Recognition of Q58428 by an antibody Fv

The site on the target protein, UniProt Q58428, poses a problem of mixed chemistry. Its loops present a lysine, a histidine, a serine and exposed backbone groups, which need polar partners to replace the water they lose on burial. Nearby lie proline rings and other nonpolar side chains, which call for close packing. An antibody Fv must accommodate both kinds of surface at once. Every structure and binding outcome described here is computed rather than measured.

The target sequence is SGGKDINYIEVNYEIKKGSLFPPGFVDCNENISYNDEVVLIKDDTFLGIGRALMSGFEMKKAKHGALVNIRNVKS

The starting Fv is VH: QITLKESGPTLVKPTQTLTLTCSFSGFSLTTSGMGVGWIRQPPGKALEWLALIYWDDDKYHTTSLKTRLTISKDTSKNQVVLTMTNMDPVDTATYYCAREYYDFWSGSDAFDIWGQGTTVTVSS VL: ELVLTQPPSVSAAPGQKVTISCSGSSSNIENNYVSWYQQLPGTAPKLLIYDNNKRPSGIPDRFSGSKSGTSATLGITGLQTGDEADYYCGTWDSYLRAYVFGGGTELTVL

Folding the sequences together gives this model.
Amino acid sequence: SGGKDINYIEVNYEIKKGSLFPPGFVDCNENISYNDEVVLIKDDTFLGIGRALMSGFEMKKAKHGALVNIRNVKS
Amino acid sequence: QITLKESGPTLVKPTQTLTLTCSFSGFSLTTSGMGVGWIRQPPGKALEWLALIYWDDDKYHTTSLKTRLTISKDTSKNQVVLTMTNMDPVDTATYYCAREYYDFWSGSDAFDIWGQGTTVTVSS
Amino acid sequence: ELVLTQPPSVSAAPGQKVTISCSGSSSNIENNYVSWYQQLPGTAPKLLIYDNNKRPSGIPDRFSGSKSGTSATLGITGLQTGDEADYYCGTWDSYLRAYVFGGGTELTVL
């Protein structure tokens, strides 16, 4: 469905421009590829837009390094 | 005082396996965020990161050498061991181990304390 | 080629200022913390700057670091002959899942 095609990343905190690191990550679409544009959400609420720094599959396993370059945060 | 010291053979022949041990004191590899890495430097050339192991046994290896490298730790002995297979003359270098602390919440990291290095020559 | 690019060499007179650049990408410098290492002739590297711009204890404040976008800069003021060394930037690369060093910069104090 439409949900499968969305490059979402679920986070556990209110984001700022900068970098998403693993402790703030909850879940994502595994099919995200490196350098894809992604939408960041928390509790089904849109928070902003970023760019993936690794695949979604790798994000789910990562313990080190930034996962997403957060480019825009909803005001 | 925090120290790390590399040990192992200084001369190996091509195709042999190199085993290097990093013996450290003044810290424990049981502390959250703590890691030990290996870096080499061929004569007159740049530093090359090789591998890293963390307190929770998470491991990383440079992609170009991943199939040749194994990194492991023995926390009871305060040691980290690097094994590199199929040595070649181009692998002649000084090999360093260094402590790294990773702050999971901020993403902060750095190799803050280095060993003196050990020079390994690969020659027939 | 190299993931992080540094000029091969820089030089300046004693007492002067020099900067050393380190150019990378969004997967490394832009989104991960940058460190700088000093390697004096015949010695092991030493941490000089961490977290982009912080100094470990014992490093004088004439050494400074900064970062903008995908580029990092080491600044050294009041140059001394004892500062002649190789300088390396280093950072984590999220895509490669590896730590990377720049190619190094040889500083000469004339």
């Amino acid at each position: 469905s439409g949900g499968k095609d969305i490059n979402y990343i679920e986070v556990n905190y209110e984001i700022k421009k900068g970098s998403l690191f693993p402790p703030g990550f909850v879940d994502c679409n595994e099919n995200i590829s490196y350098n894809d544009e992604v939408v960041l959400i928390k509790d089904d609420t849109f928070l902003g837009i970023g760019r993936a720094l690794m695949s979604g599959f790798e994000m789910k396993k990562a313990k080190h390094g930034a996962l997403v370059n957060i480019r825009n945060v909803k005001s | 005082q925090i120290t790390l010291k590399e040990s192992g053979p200084t001369l190996v022949k091509p195709t042999q396996t190199l085993t290097l041990t990093c013996s450290f004191s003044g810290f424990s590899l049981t502390t959250s965020g703590m890691g030990v890495g290996w870096i080499r430097q061929p004569p007159g050339k740049a530093l090359e990161w090789l591998a890293l192991i963390y307190w929770d046994d998470d491991k990383y290896h440079t992609t170009s050498l991943k199939t040749r490298l194994t990194i492991s730790k023995d926390t009871s002995k305060n040691q980290v061991v690097l094994t590199m297979t199929n040595m070649d003359p181009v692998d002649t270098a000084t090999y360093y181990c260094a402590r790294e602390y990773y702050d999971f919440w901020s993403g902060s990291d750095a190799f803050d304390i280095w060993g003196q290095g050990t020079t390994v020559t690969v020659s027939s | 080629e190299l993931v992080l690019t540094q000029p091969p060499s820089v030089s300046a007179a004693p007492g002067q200022k020099v900067t050393i650049s380190c150019s990378g990408s969004s997967s490394n410098i832009e989104n991960n913390y940058v460190s700088w290492y000093q390697q004096l002739p015949g010695t092991a590297p030493k941490l000089l700057i961490y977290d982009n711009n912080k100094r470990p204890s014992g490093i004088p404040d004439r050494f400074s670091g900064s970062k903008s976008g995908t580029s990092a800069t080491l600044g050294i003021t009041g140059l001394q002959t004892g500062d002649e060394a190789d300088y390396y930037c280093g950072t984590w690369d999220s895509y490669l899942r590896a730590y990377v060093f720049g190619g190094g910069t040889e500083l000469t104090v004339l």

Numbering runs sequentially along each chain. Antibody residues are labelled VH or VL, and residues without a chain label belong to the target. In the starting model, VH Y54, VH Y60, VH Y102, VH D109 and VL W92 surround target H64. VH D56 forms a salt bridge with K63, as VL R97 does with E58. VH W105 rests against P23, and VL N31 hydrogen-bonds to S19. Each step applies substitutions to the running best and is judged against it.

The first step, VH Y54D + VH W55F + VL L96K, is predicted to outperform the starting design. In CDR-H2, VH Y54 lies against H64 and hydrogen-bonds to it, whereas the shorter aspartate makes no lasting contact. The other substituted positions stay off the target throughout. Elsewhere, VH D58 gains a salt bridge with K63 and VH E100 a hydrogen bond to H64. Removing the ring may let these carboxylates approach partners that suit them, although no single substitution can take the credit. All three carry forward.

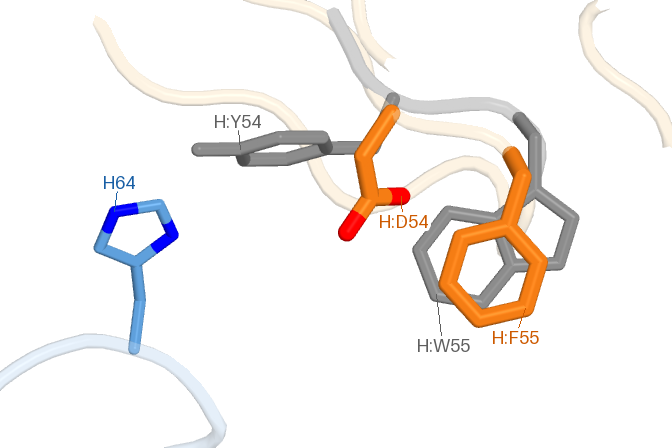
VH Y54D and VH W55F with target H64, with old side chains in gray, new ones in orange and target residues in blue. Each close-up shows one of several predicted models, with close polar atoms joined by dashes; only those that persist from model to model count as bonds in the text.

For VH F55Y + VH G107S, the computed effect on binding is neutral. In CDR-H3, serine gives VH 107 a side chain to set against F21, which glycine only grazes, while VH 55 remains out of contact. Packing also appears at P22 and S19, but the hydrogen bond from VH E100 to H64 is lost, and VH Y102 moves its hydrogen bond from the backbone of G65 to that of K63. These changes may offset one another, and the pair is not kept.

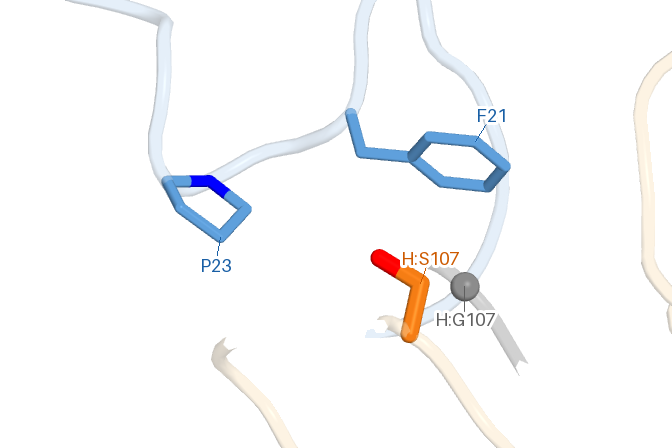
VH G107S with target F21 and P23.

The predicted affinity of the VH F55H variant probably stays level with the running best. Neither phenylalanine nor the more polar histidine engages the target, which would explain the indifference to ring chemistry. Phenylalanine stays.

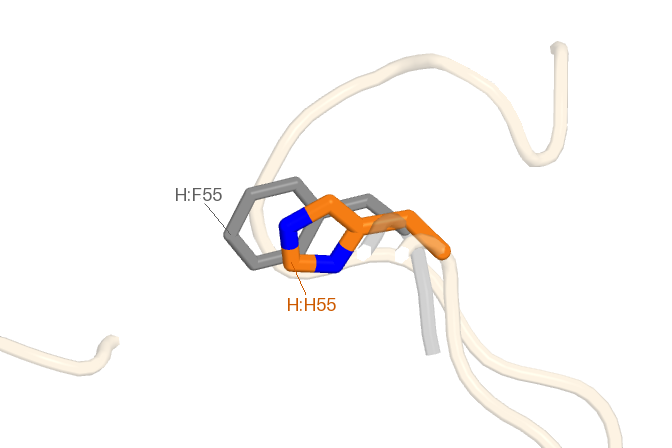
VH F55H, with no target residue near enough to draw.

VH F55Y + VH D109H is expected to leave binding unchanged. The carboxylate of VH D109 in CDR-H3 hydrogen-bonds to H64, but histidine merely brushes it, and VH 55 again makes no steady contact. VH Y60 now hydrogen-bonds to H64, and VH Y102 exchanges its bond to G65 for contacts with K63. The target histidine seems able to change polar partners at little cost. Neither substitution is retained.

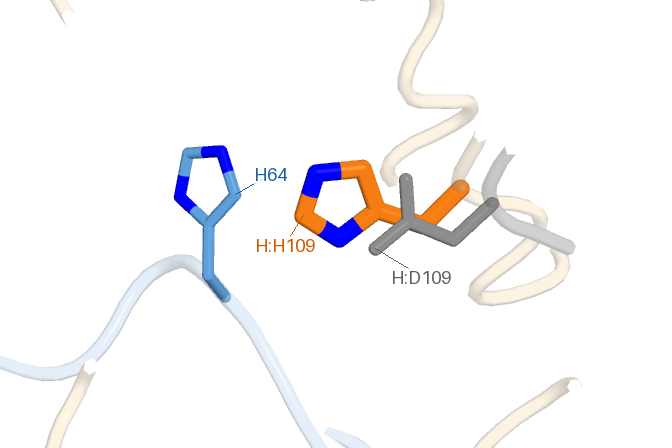
VH D109H with target H64.

The Fv carrying VH F104Y + VH W105Y + VH I113Y, all in CDR-H3, outperforms the running best in predicted binding. VH F104 only skims F21, P23 and K63, whereas tyrosine settles against P22 and P23. VH Y105 preserves the contact that tryptophan makes with P23, and VH 113 is off the target in either form. VL N31 gains packing against S19, while VH Y60 loses its packing against H64. Proline rings associate well with aromatic faces, so better coverage of the proline pair is a plausible source of the gain, though the substitutions are not separated. This variant becomes the running best.

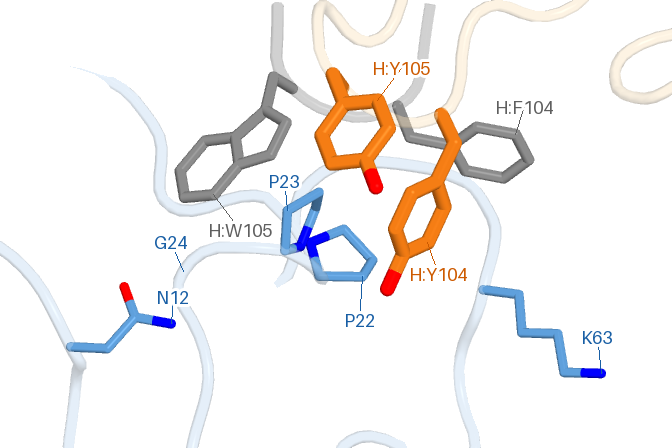
VH F104Y and VH W105Y with target N12, P22, P23, G24 and K63.

The modelled effect of VL A98G is neutral. This CDR-L3 position adjoins the salt-bridging VL R97 but has no stable target contact with or without its methyl group. Alanine is retained.

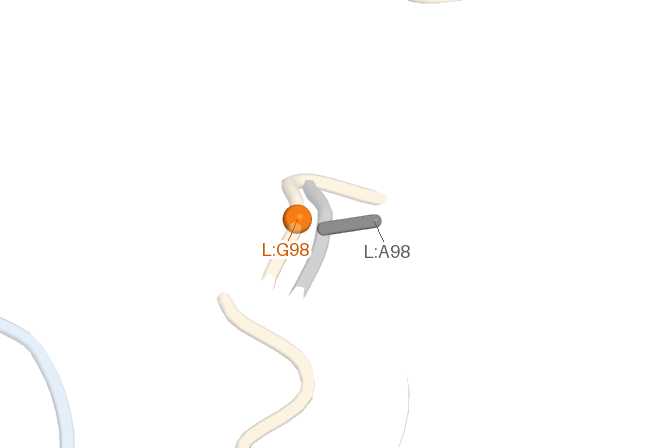
VL A98G, with no target residue close enough to appear.

With VH F55Y + VH Y105R + VH Y113I, predicted affinity probably sinks below the running best. Only VH 105 is in contact, and there a ring seated on P23 gives way to a flexible, charged chain that hardly reaches it. The neighbouring VH Y104 also loses its hold on P22 and P23, although VL Y33 gains packing against F21. Proline offers arginine no countercharge, so disruption of this nonpolar patch is the likely cause. The set is discarded.

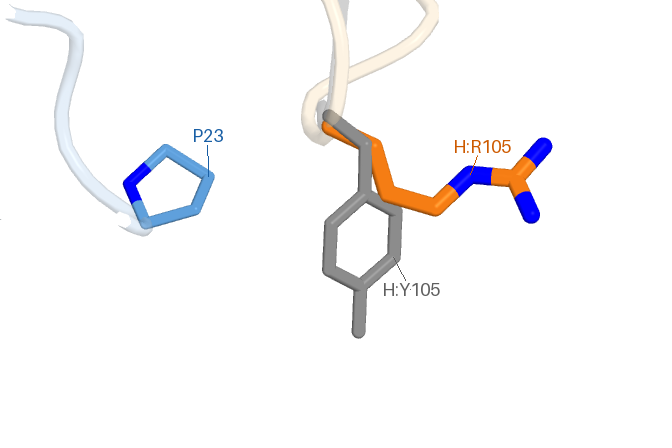
VH Y105R with target P23.

The expectation for VH F55Y + VH A110Y + VL K96R is unchanged binding. None of these positions holds a target contact before or after. Indirectly, VH Y60 returns to H64, while VL R97 trades its salt bridge with E58 for a hydrogen bond to the H64 backbone. The exchange appears roughly even, and the running best stands.

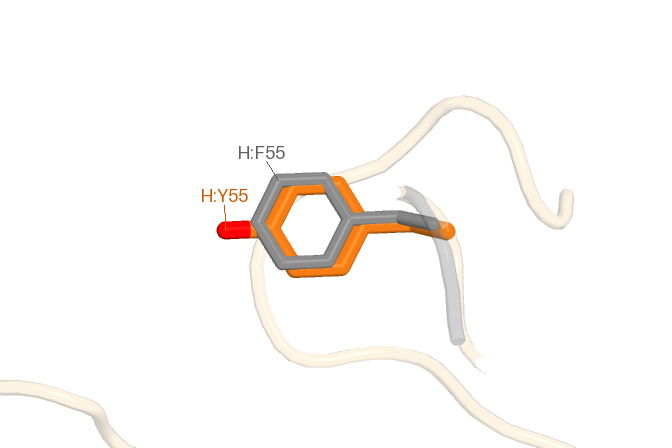
VH F55Y, with no target residue within drawing range.

The Fv with VH F55Y + VH Y113I is predicted to match the running best. Both positions remain out of contact, and neither substitution is kept. The comparison is still informative, because the same pair fares worse when accompanied by VH Y105R. That earlier loss can therefore be traced to the arginine.

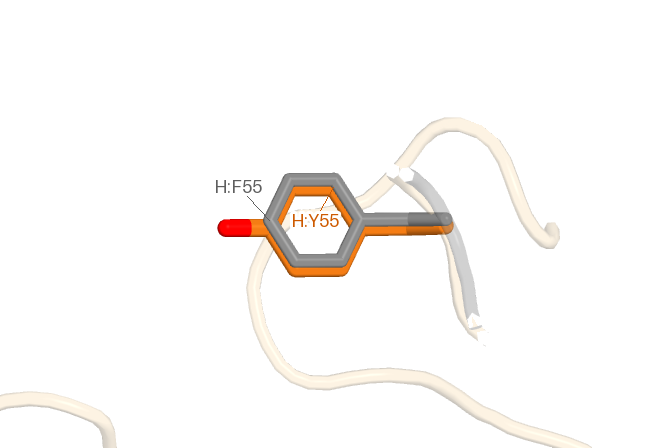
VH F55Y, with no target residue near enough to show.

For VH F55Y + VH A110Y, the computed effect is slightly favorable. Neither the old residues nor the new tyrosines, in CDR-H2 and CDR-H3 respectively, touch the target steadily, so the contacts do not explain the gain. The same pair is neutral alongside VL K96R, which suggests at most a small cost for that arginine. Both tyrosines enter the running best.

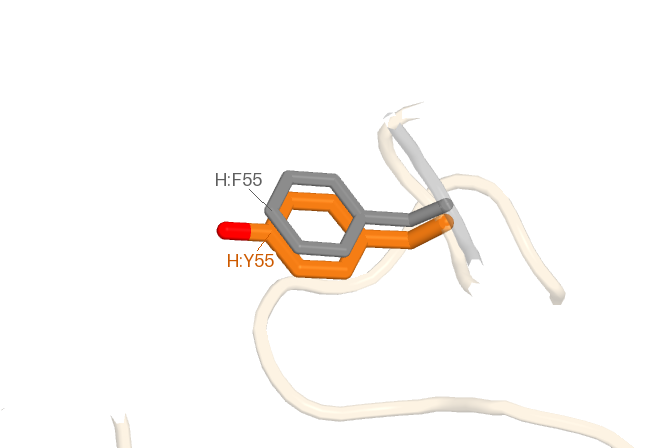
VH F55Y, with no target residue close enough to draw.

The VH Y105M variant probably stays level with the running best in predicted affinity. Methionine covers P23 as tyrosine does, suggesting that this contact needs nonpolar surface more than it needs an aromatic ring. Nearby, VH Y104 loses its packing against K63, and VH Y102 gains a hydrogen bond to that residue's backbone. Tyrosine is kept.

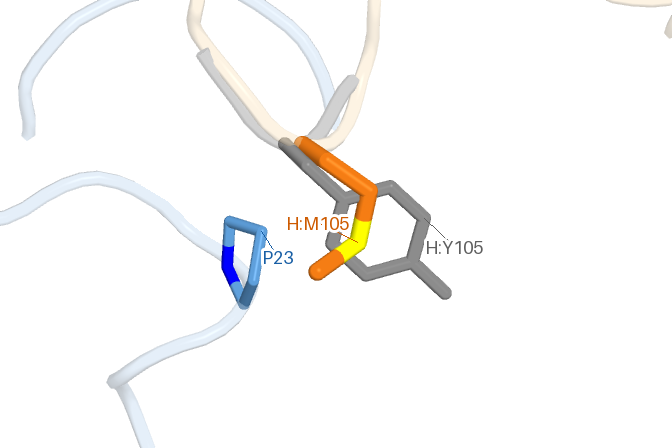
VH Y105M with target P23.

VL K96R + VL A98G is expected to leave binding as it is. The first substitution conserves a positive charge and the second removes a methyl group, both at CDR-L3 positions that do not engage the target in either form. Neither carries forward.

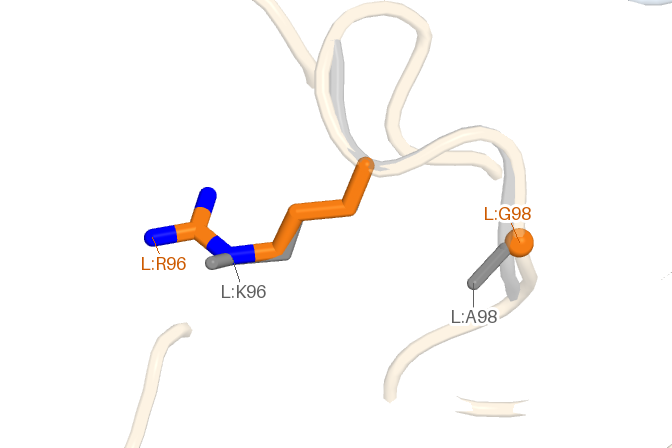
VL K96R and VL A98G, with no target residue near enough to draw.

The Fv carrying VH Y104W + VH Y110A + VH Y113I is predicted to underperform the running best. Tryptophan at VH 104 lies against P22, P23 and K63, just as tyrosine does in the running best, and the other positions remain out of contact, so the contacts leave the loss unexplained. The bulkier indole may fit less well, or removing VH Y110 may alter support for the loop. VH Y113I is a weaker suspect, having already appeared in a neutral pair. The set is dropped.

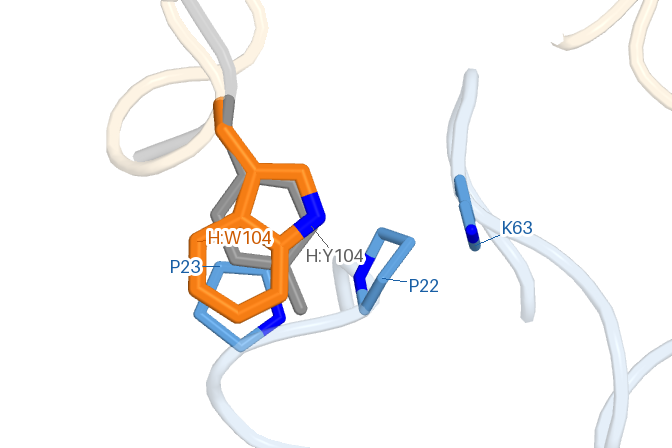
VH Y104W with target P22, P23 and K63.

The modelled effect of VL N31L is unfavorable. In CDR-L1, leucine keeps the backbone hydrogen bond to S19 and the packing against S19, L53 and N69, but it cannot reproduce the side-chain hydrogen bond from asparagine to S19. A new salt bridge between VL E30 and R71, and packing of VL S94 against L53, do not make up the difference. Since the side chains are similar in size, the missing amide is the likely reason. Asparagine stays.

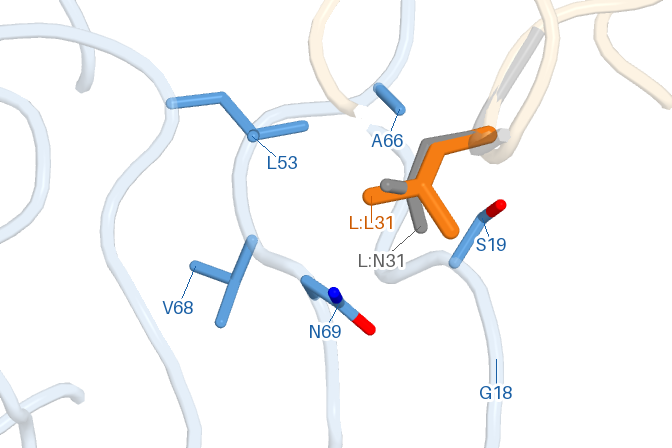
VL N31L with target G18, S19, L53, A66, V68 and N69.

The best design overall carries VH Y54D + VH W55Y + VH F104Y + VH W105Y + VH A110Y + VH I113Y + VL L96K, and it is predicted to bind far better than the start.

Its sequence is VH: QITLKESGPTLVKPTQTLTLTCSFSGFSLTTSGMGVGWIRQPPGKALEWLALIDYDDDKYHTTSLKTRLTISKDTSKNQVVLTMTNMDPVDTATYYCAREYYDYYSGSDYFDYWGQGTTVTVSS VL: ELVLTQPPSVSAAPGQKVTISCSGSSSNIENNYVSWYQQLPGTAPKLLIYDNNKRPSGIPDRFSGSKSGTSATLGITGLQTGDEADYYCGTWDSYKRAYVFGGGTELTVL

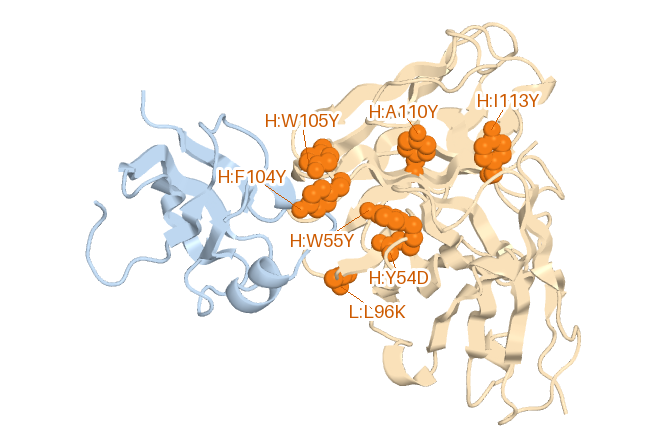
The whole final complex, with the target in pale blue, the Fv in pale orange and side chains that differ from the start as orange spheres.

The predictions favor a binder that meets each part of this site with its own chemistry. Around target K63 and H64, that means carboxylates at VH 56 and VH 58 for the lysine, and aromatic rings at VH 60, VH 102 and VL 92 for the histidine. VH D109 supplies a polar partner that appears replaceable, and a ring at VH 54 is dispensable. Over P22 and P23, they favor tyrosine at VH 104 and an uncharged packing residue, such as tyrosine or methionine, at VH 105. At S19, they favor the amide of VL N31. VL N32 and VL S94 hydrogen-bond to the A66 backbone, VL Y95 covers Y34 and VL R97 pairs with E58, though no substitution tests these roles.

The predictions argue against arginine at VH 105, leucine at VL 31 and, with the cause unresolved, tryptophan at VH 104 combined with removal of the tyrosines at VH 110 and VH 113. Substitutions confined to positions outside the contact surface change predicted binding slightly or not at all.